A binder for this site on the TlpA family protein disulfide reductase from Thalassomonas had to solve a problem of mixed chemistry. Much of the surface was loop, with aromatic and aliphatic side chains lying among charged groups and backbone amides. Covering the greasy parts releases water, but any polar group buried along the way needs a new hydrogen-bond partner.

The target sequence was: MSKLFAVCCYLYLATWAVSAYAEKVTPTDELARQLEQHTGKVIYLDFWASWCGPCRKSFPWLSKMQTQYQQQGFVVLSVNLDHNKQFADEFLQQLAADFPVIYDPRGELMKQYKIKGMPSSFLFDRSGSIISRHAGFSEKKIPLYEQEIANALTR

The starting binder, a 79-residue miniprotein, was: MSLAELLEEEMEEGEYDEDEIKEYLEEYYEDPETLEEYKEFYRKRFPGLEDKQINFLMYLIVNSDALKKLIKILEKYEQ

The two are predicted to dock like this:
């Protein structure tokens, strides 16, 4: 095997490695990173979209919950399902949300979490177990939602 | 294709009944003021939709078995 052939094979393998490394981070990988970053916290995971009317009511409440409980180890994470990111960005601008947004335009997380209606939410306890889930958002049920968060924080 | 045309096409293909959709939404939202508030949101968000198309759009959003249909419609509209 000539040195020239070995150098070409080496460069070819290196280009394959660079191409594989440049693959974009998936929504599933980003959520896993966020969950790991917040190990030991109570996590409220919210699936939303700009076309979701009830999501406009839930966002101010989610922001309030994060502000009220973050010192006790409470975090809001969100997953956006809009196909067009511009609509998601316009929604966020109007509501001034400051919790993380994971963009899921291809529905990978939607499928993984079996989201069938909007909004959908999942409450993770400090061990990372899902202890509550809700489909929809009702202002009448806010006391129930808050009780679940408070209970998770004390355990 | 307009969002109105996409919604009408899906409503006919799936044989959705306007009266059943209205009853579903009335049960889901529980009170007429809340329901009308969300209809007004969608009238502003998607101008040019008729009332039946708004009702169907809202049905697809809140019906647990219909979300995949909604995503497909919005993908076509937003392209």
């Amino acid at each position: 095997m000539s040195k020239l052939f070995a150098v070409c094979c080496y460069l070819y393998l290196a280009t394959w490695a660079v191409s594989a490394y440049a693959e974009k981070v998936t929504p599933t990988d980003e959520l896993a990173r966020q969950l790991e970053q917040h190990t030991g916290k109570v996590i409220y995971l919210d699936f939303w979209a700009s076309w979701c009317g009830p999501c406009r009511k839930s966002f101010p409440w989610l922001s309030k919950m994060q502000t009220q409980y973050q010192q006790q180890g409470f975090v809001v994470l969100s997953v956006n399902l809009d196909h067009n990111k511009q609509f998601a960005d316009e929604f966020l601008q109007q509501l001034a949300a400051d919790f993380p947004v994971i963009y899921d335009p291809r529905g990978e997380l939607m499928k993984q979490y079996k989201i069938k209606g909007m909004p959908s939410s999942f409450l993770f306890d400090r061990s990372g177990s899902i202890i509550s889930r809700h489909a929809g958002f009702s202002e009448k049920k806010i006391p129930l939602y808050e009780q679940e968060i408070a209970n998770a924080l004390t355990r | 294709m307009s969002l109105a045309e996409l919604l009408e096409e899906e409503m006919e293909e799936g044989e959705y009944d306007e009266d059943e959709i209205k009853e579903y939404l009335e049960e889901y939202y529980e009170d007429p003021e809340t329901l009308e508030e969300y209809k007004e949101f969608y009238r502003k968000r998607f101008p040019g939709l008729e009332d039946k198309q708004i009702n169907f759009l809202m049905y697809l959003i809140v019906n647990s078995d219909a979300l995949k249909k909604l995503i497909k419609i919005l993908e076509k509209y937003e392209q």

All structures here were computed, and every verdict rests on a prediction about the interface, with no affinity measured.

In the starting model, the binder's helix 3 lay against the target's G53, P54, R56 and K57, with a salt bridge from binder E37 to that lysine. Binder I61 in helix 4, and L67, L70, I71 and L74 in helix 5, gathered around the target's W51. Further along helix 5, E75 and E78 reached the target's H83 and F87. Each step altered the current lead, initially this design, and was compared with it.

## Step 1: L74M

For the L74M variant, the predicted strength of binding grew, and it became the current lead. Leucine and methionine both rested against the target's W51, but the flexible, unbranched thioether may have fitted the indole ring better. Elsewhere, binder L67 traded the target's W51 for G117, and binder E78 gained a hydrogen bond to the target's H83 backbone while nearing the like charge of D82. The benefit may therefore not have been purely local.

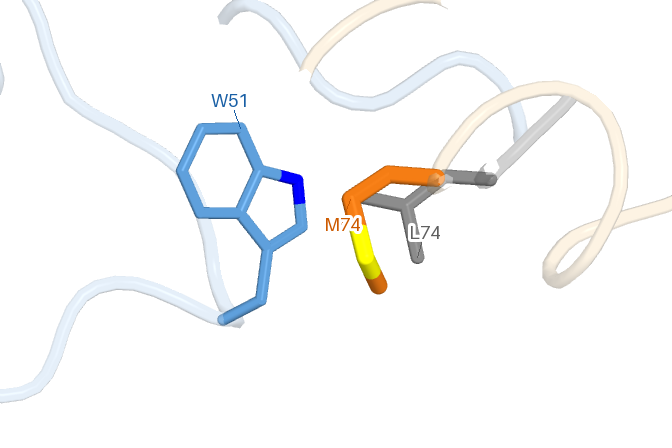
L74M beside the target's W51, with the old side chain gray, the new one orange and target residues blue. Throughout, dashed lines are the polar contacts of just the one model drawn; the text counts only contacts that most of the models share.

## Step 2: Y42W

The Y42W change hurt predicted binding badly and was dropped. The tyrosine, in helix 3, had hydrogen-bonded to the target backbone at W51 and G53. With tryptophan, the binder could not be placed reliably. The bulkier indole has no hydroxyl, and probably could not reproduce that bonding geometry.

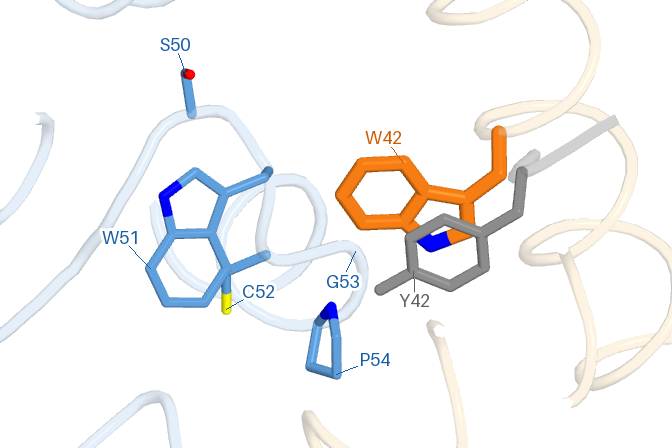
Y42W with the target's S50, W51, C52, G53 and P54.

## Step 3: Y28Q+E78Q+Q79F

The Y28Q+E78Q+Q79F variant was predicted to bind worse and was set aside. Binder Y28 had only grazed the target's G136, and Q79 had no consistent partner. E78 had more to lose, having hydrogen-bonded to the target's H83 and N84 backbone and leaned on F87. That made E78Q the natural suspect, but the variant gave no dependable pose, and the three changes could not be separated.

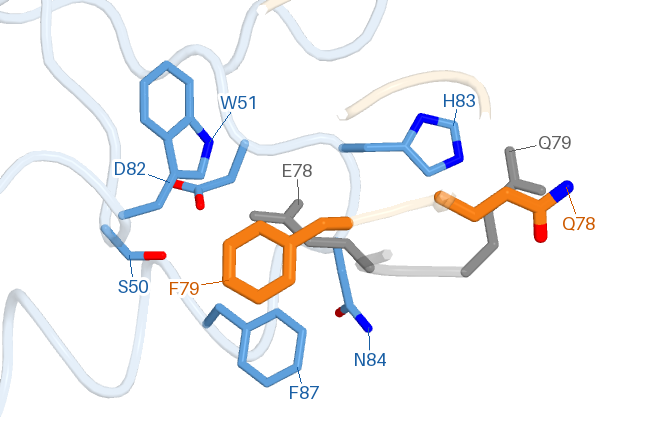
E78Q and Q79F with the target's S50, W51, D82, H83, N84 and F87.

## Step 4: L70Y

For the L70Y variant, the computed strength of binding shrank sharply, so leucine stayed. It had been part of the helix 5 face covering the target's W51, and with tyrosine no convincing complex emerged. A long, rigid ring with a polar tip was presumably too much to fit beside the indole.

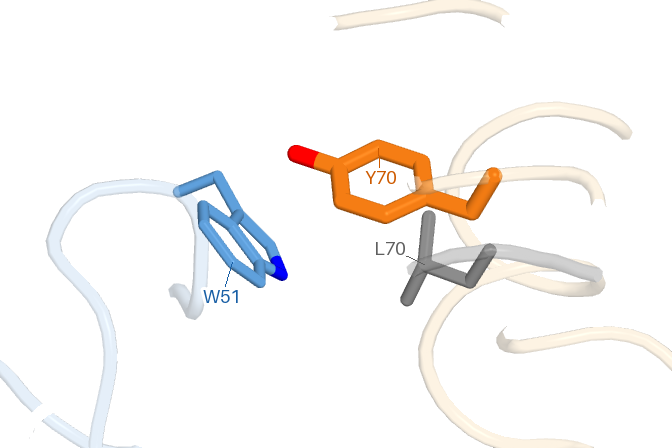
L70Y next to the target's W51.

## Step 5: E78R

The E78R change severely hurt binding in the prediction and was rejected. On charge alone it looked attractive, since the glutamate sat near the target's acidic D82. But a carboxylate can accept hydrogen bonds from backbone amides, as it apparently did at the target's H83 and N84, whereas arginine's side chain is a donor. That mismatch may explain why the variant had no trustworthy pose.

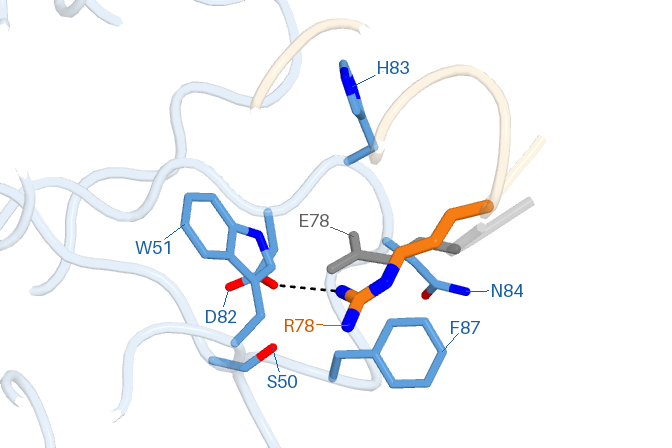
E78R with the target's S50, W51, D82, H83, N84 and F87.

## Step 6: D31S

With D31S, the modelled interface bound about as well as before, and the current lead stood. The aspartate, in a binder loop, had just brushed the target's K140, and serine made no lasting contact. Such a glancing encounter between opposite charges, probably well solvated, seemed to be worth little.

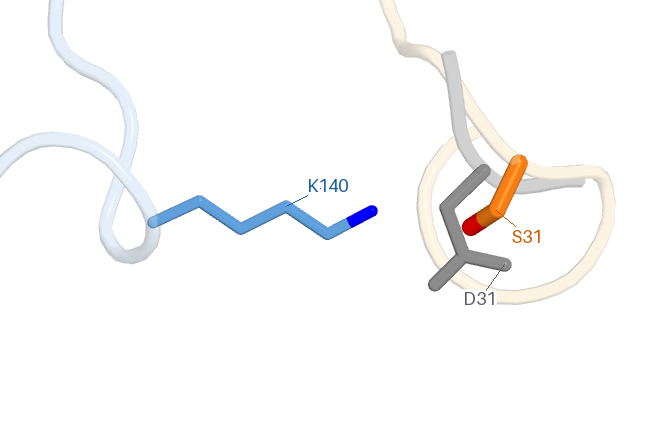
D31S near the target's K140.

## Step 7: L67W

For the L67W variant, the expected strength of binding grew, and the change was kept. Leucine had lain along the target's loop from I115 to M118. Tryptophan held those contacts, extended to the target's W51 and M110, and hydrogen-bonded to the I115 backbone. An indole seemed well suited here, offering a broad nonpolar face and an NH for a backbone carbonyl. Binder F41 and F46 also picked up contacts with the target's C52 and W51, respectively.

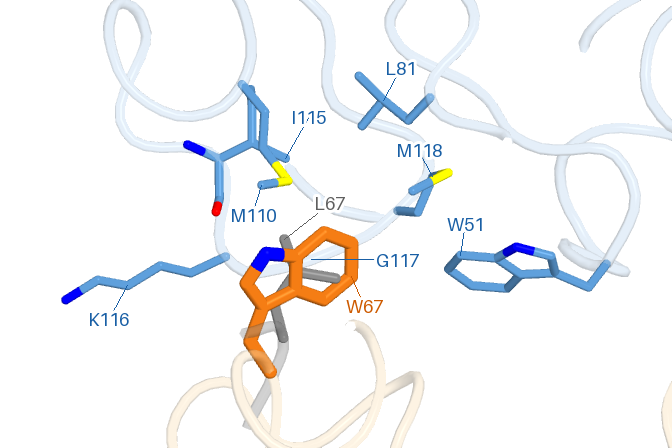
L67W among the target's W51, L81, M110, I115, K116, G117 and M118.

## Step 8: W67D

The W67D change did heavy damage to predicted binding, and tryptophan remained. Aspartate touched only the target's K116, giving up the hydrophobic contacts and the hydrogen bond to I115. A short, charged side chain probably left this greasy patch uncovered and was costly to strip of water. A new hydrogen bond from binder E78 to the target's W51 did not make up the loss.

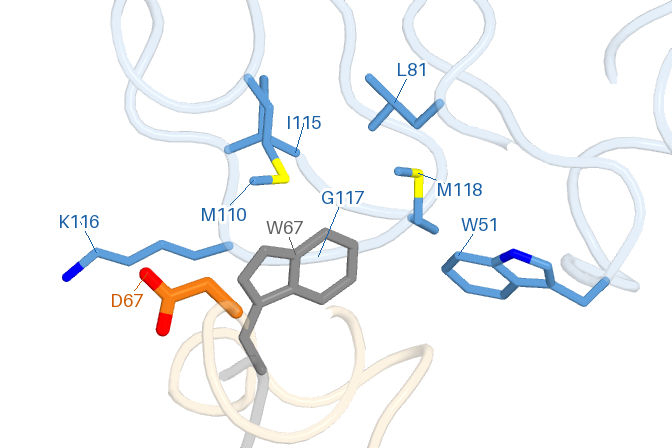
W67D among the target's W51, L81, M110, I115, K116, G117 and M118.

## Step 9: S64E+L70V+E78I

The S64E+L70V+E78I variant was computed to bind far worse and went no further. Binder S64 had touched the target's K116, L70 had met W51, and E78 had bonded to the H83 and N84 backbone. No reliable pose remained to inspect. Losing the carboxylate was a plausible cause, but this step alone could not apportion the blame.

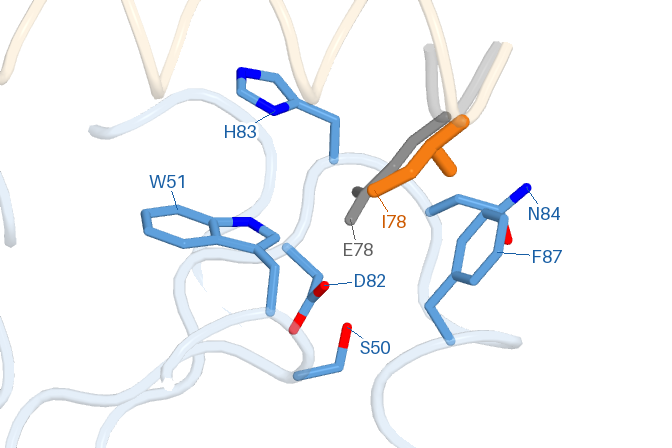
E78I, with the variant laid onto the earlier design's pose, beside the target's S50, W51, D82, H83, N84 and F87.

## Step 10: Y38Q+S64E+E75R

For the Y38Q+S64E+E75R variant, the predicted strength of binding rose, and all three changes passed into the current lead. Tyrosine 38 had covered the target's G53, P54 and K57, whereas glutamine kept only G53, which binder Y42 now also pressed against. Glutamate 64 skimmed the target's K116 and A135, where serine had rested on K116. Arginine 75 met the target's H83, as glutamate had. These contacts did not readily explain the gain, and no single change could claim it.

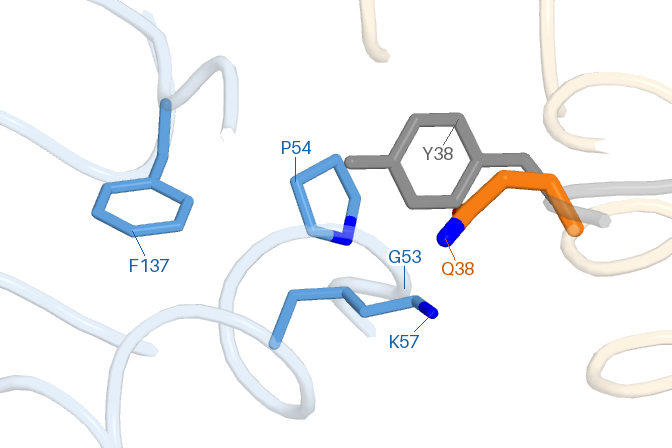
Y38Q with the target's G53, P54, K57 and F137.

## Step 11: F46Y

The F46Y change was essentially neutral for modelled binding and was not adopted. Both rings, in a binder loop, made only marginal contact with the target's W51. The added hydroxyl found no partner on the target, consistent with a position at the rim of the interface.

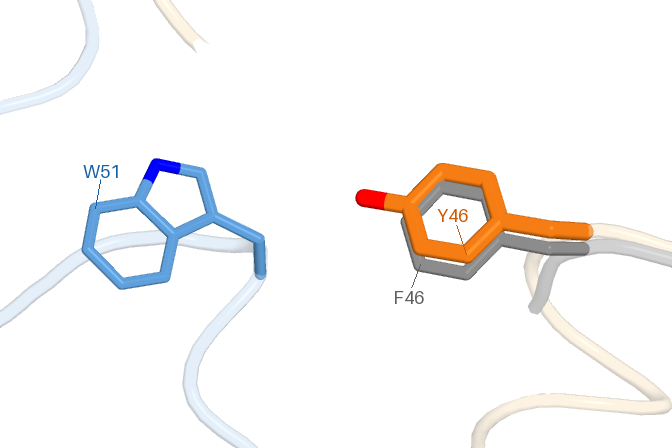
F46Y near the target's W51.

## Step 12: E78I

With E78I alone, the interface was predicted to bind far worse, so glutamate stayed. Isoleucine touched the target's H83 but lost the hydrogen bonds to H83 and N84, along with the contacts to D82 and F87. Those bonds evidently outweighed any repulsion from D82. This change could thus have been enough to account for step 9, although the background differed.

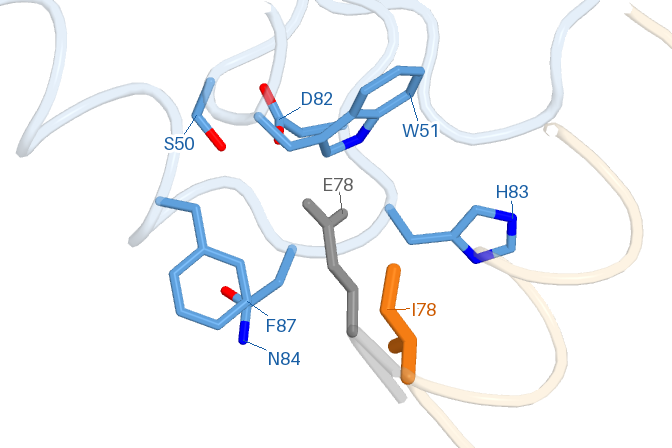
E78I with the target's S50, W51, D82, H83, N84 and F87.

## Step 13: E64V

For the E64V variant, the computed strength of binding shrank, and it was discarded. Valine sat against the target's K116, where glutamate had only skirted K116 and A135, so firmer contact brought no reward. Perhaps a branched, nonpolar residue suited this binder loop poorly, though the contacts did not settle the matter.

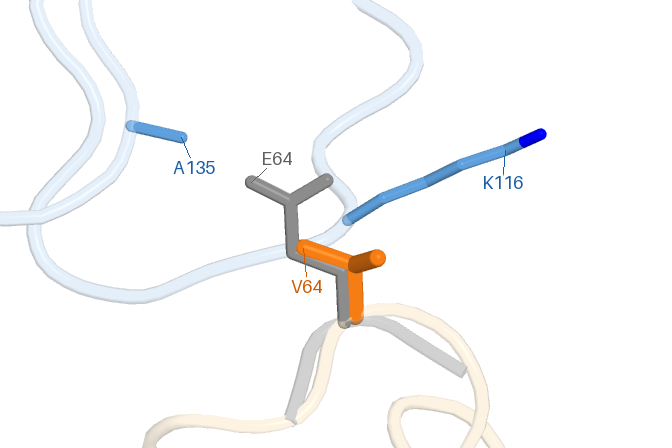
E64V with the target's K116 and A135.

## Step 14: L70I

The L70I change helped predicted binding and entered the current lead. Both isomers lay against the target's W51, so the contacts offered no clear explanation. Moving the branch point may have improved the fit to the indole. Taken with the result for tyrosine, this suggested a position sensitive to both size and shape.

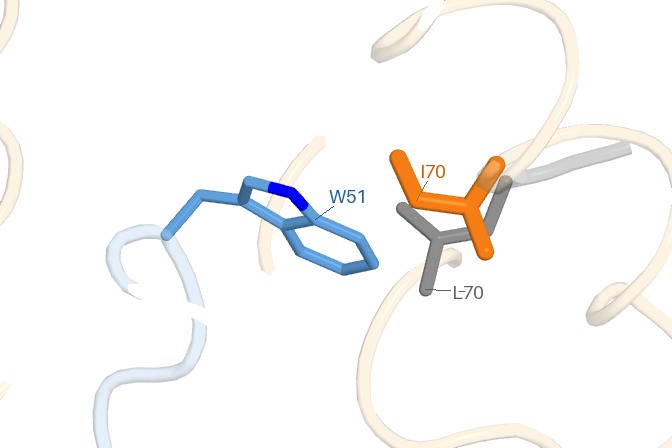
L70I next to the target's W51.

## Step 15: E78M

With E78M, the modelled interface bound worse, and the change was not retained. Methionine reached the target's W51 and F87 but gave up the hydrogen bonds to H83 and N84. Binder R75 left the target's H83 and bonded to the backbone of L81 and P105. That rearrangement and the nonpolar contacts may have made the loss milder than with isoleucine.

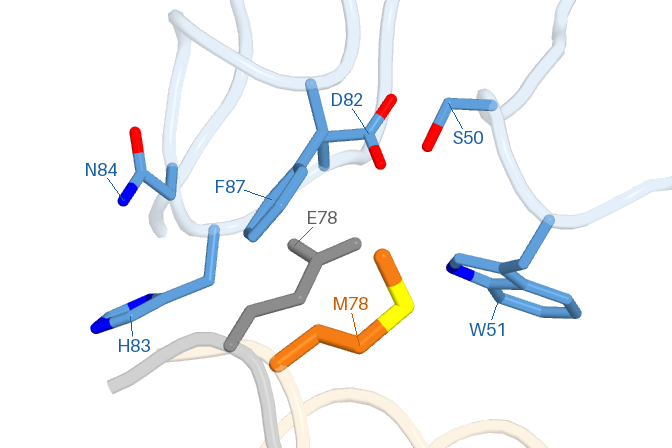
E78M with the target's S50, W51, D82, H83, N84 and F87.

## Step 16: E64Q

For the E64Q variant, the predicted strength of binding persisted at about the same level, leaving the current lead in place. Glutamine made the same faint contacts as glutamate with the target's K116 and A135. The negative charge therefore seemed dispensable, despite the nearby lysine.

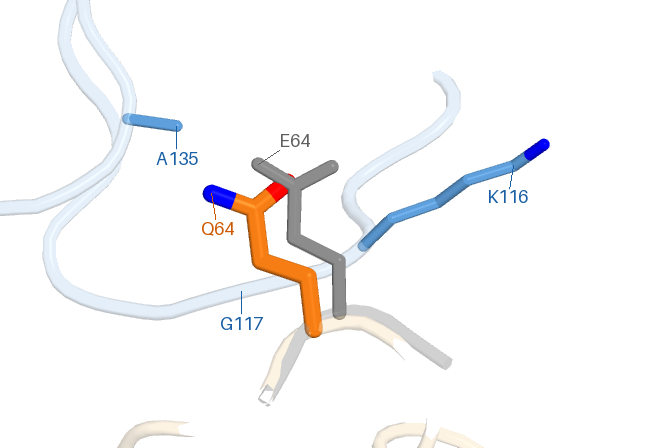
E64Q with the target's K116, G117 and A135.

## What the predictions favored

The best design came from step 14 and carried Y38Q+S64E+L67W+L70I+L74M+E75R. It had a confidently modelled interface and was predicted to bind far better than the start.

Its sequence was: MSLAELLEEEMEEGEYDEDEIKEYLEEYYEDPETLEEQKEFYRKRFPGLEDKQINFLMYLIVNEDAWKKIIKIMRKYEQ

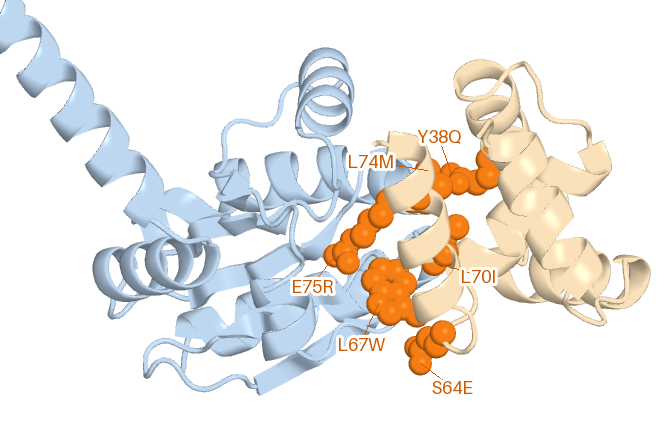
The final complex, with the target pale blue, the binder pale orange and side chains differing from the start as orange spheres.

The predictions favored a fitted hydrophobic shell around the target's W51, built from binder I61, W67, I70, I71 and M74. Position 67 did best with a large aromatic that spanned the target's L81, M110 and I115 to M118 and hydrogen-bonded to the I115 backbone. Positions 70 and 74 preferred isoleucine and methionine, respectively, to leucine.

They also favored precise partners for the target's backbone: binder Y42 for W51 and G53, and binder E78 for H83 and N84. Every variant lacking that glutamate fared worse, despite its closeness to the target's D82. Binder E37 and F41 held the target's helix at K57, G53 and R56, but were never varied. At the rim, positions 31 and 46 tolerated conservative changes, and position 64 accepted either glutamate or glutamine.

The changes to avoid, by these predictions, were aspartate at binder position 67, a bulky ring at 70, tryptophan at 42, valine at 64, and trading the carboxylate at 78 for a positive or nonpolar side chain.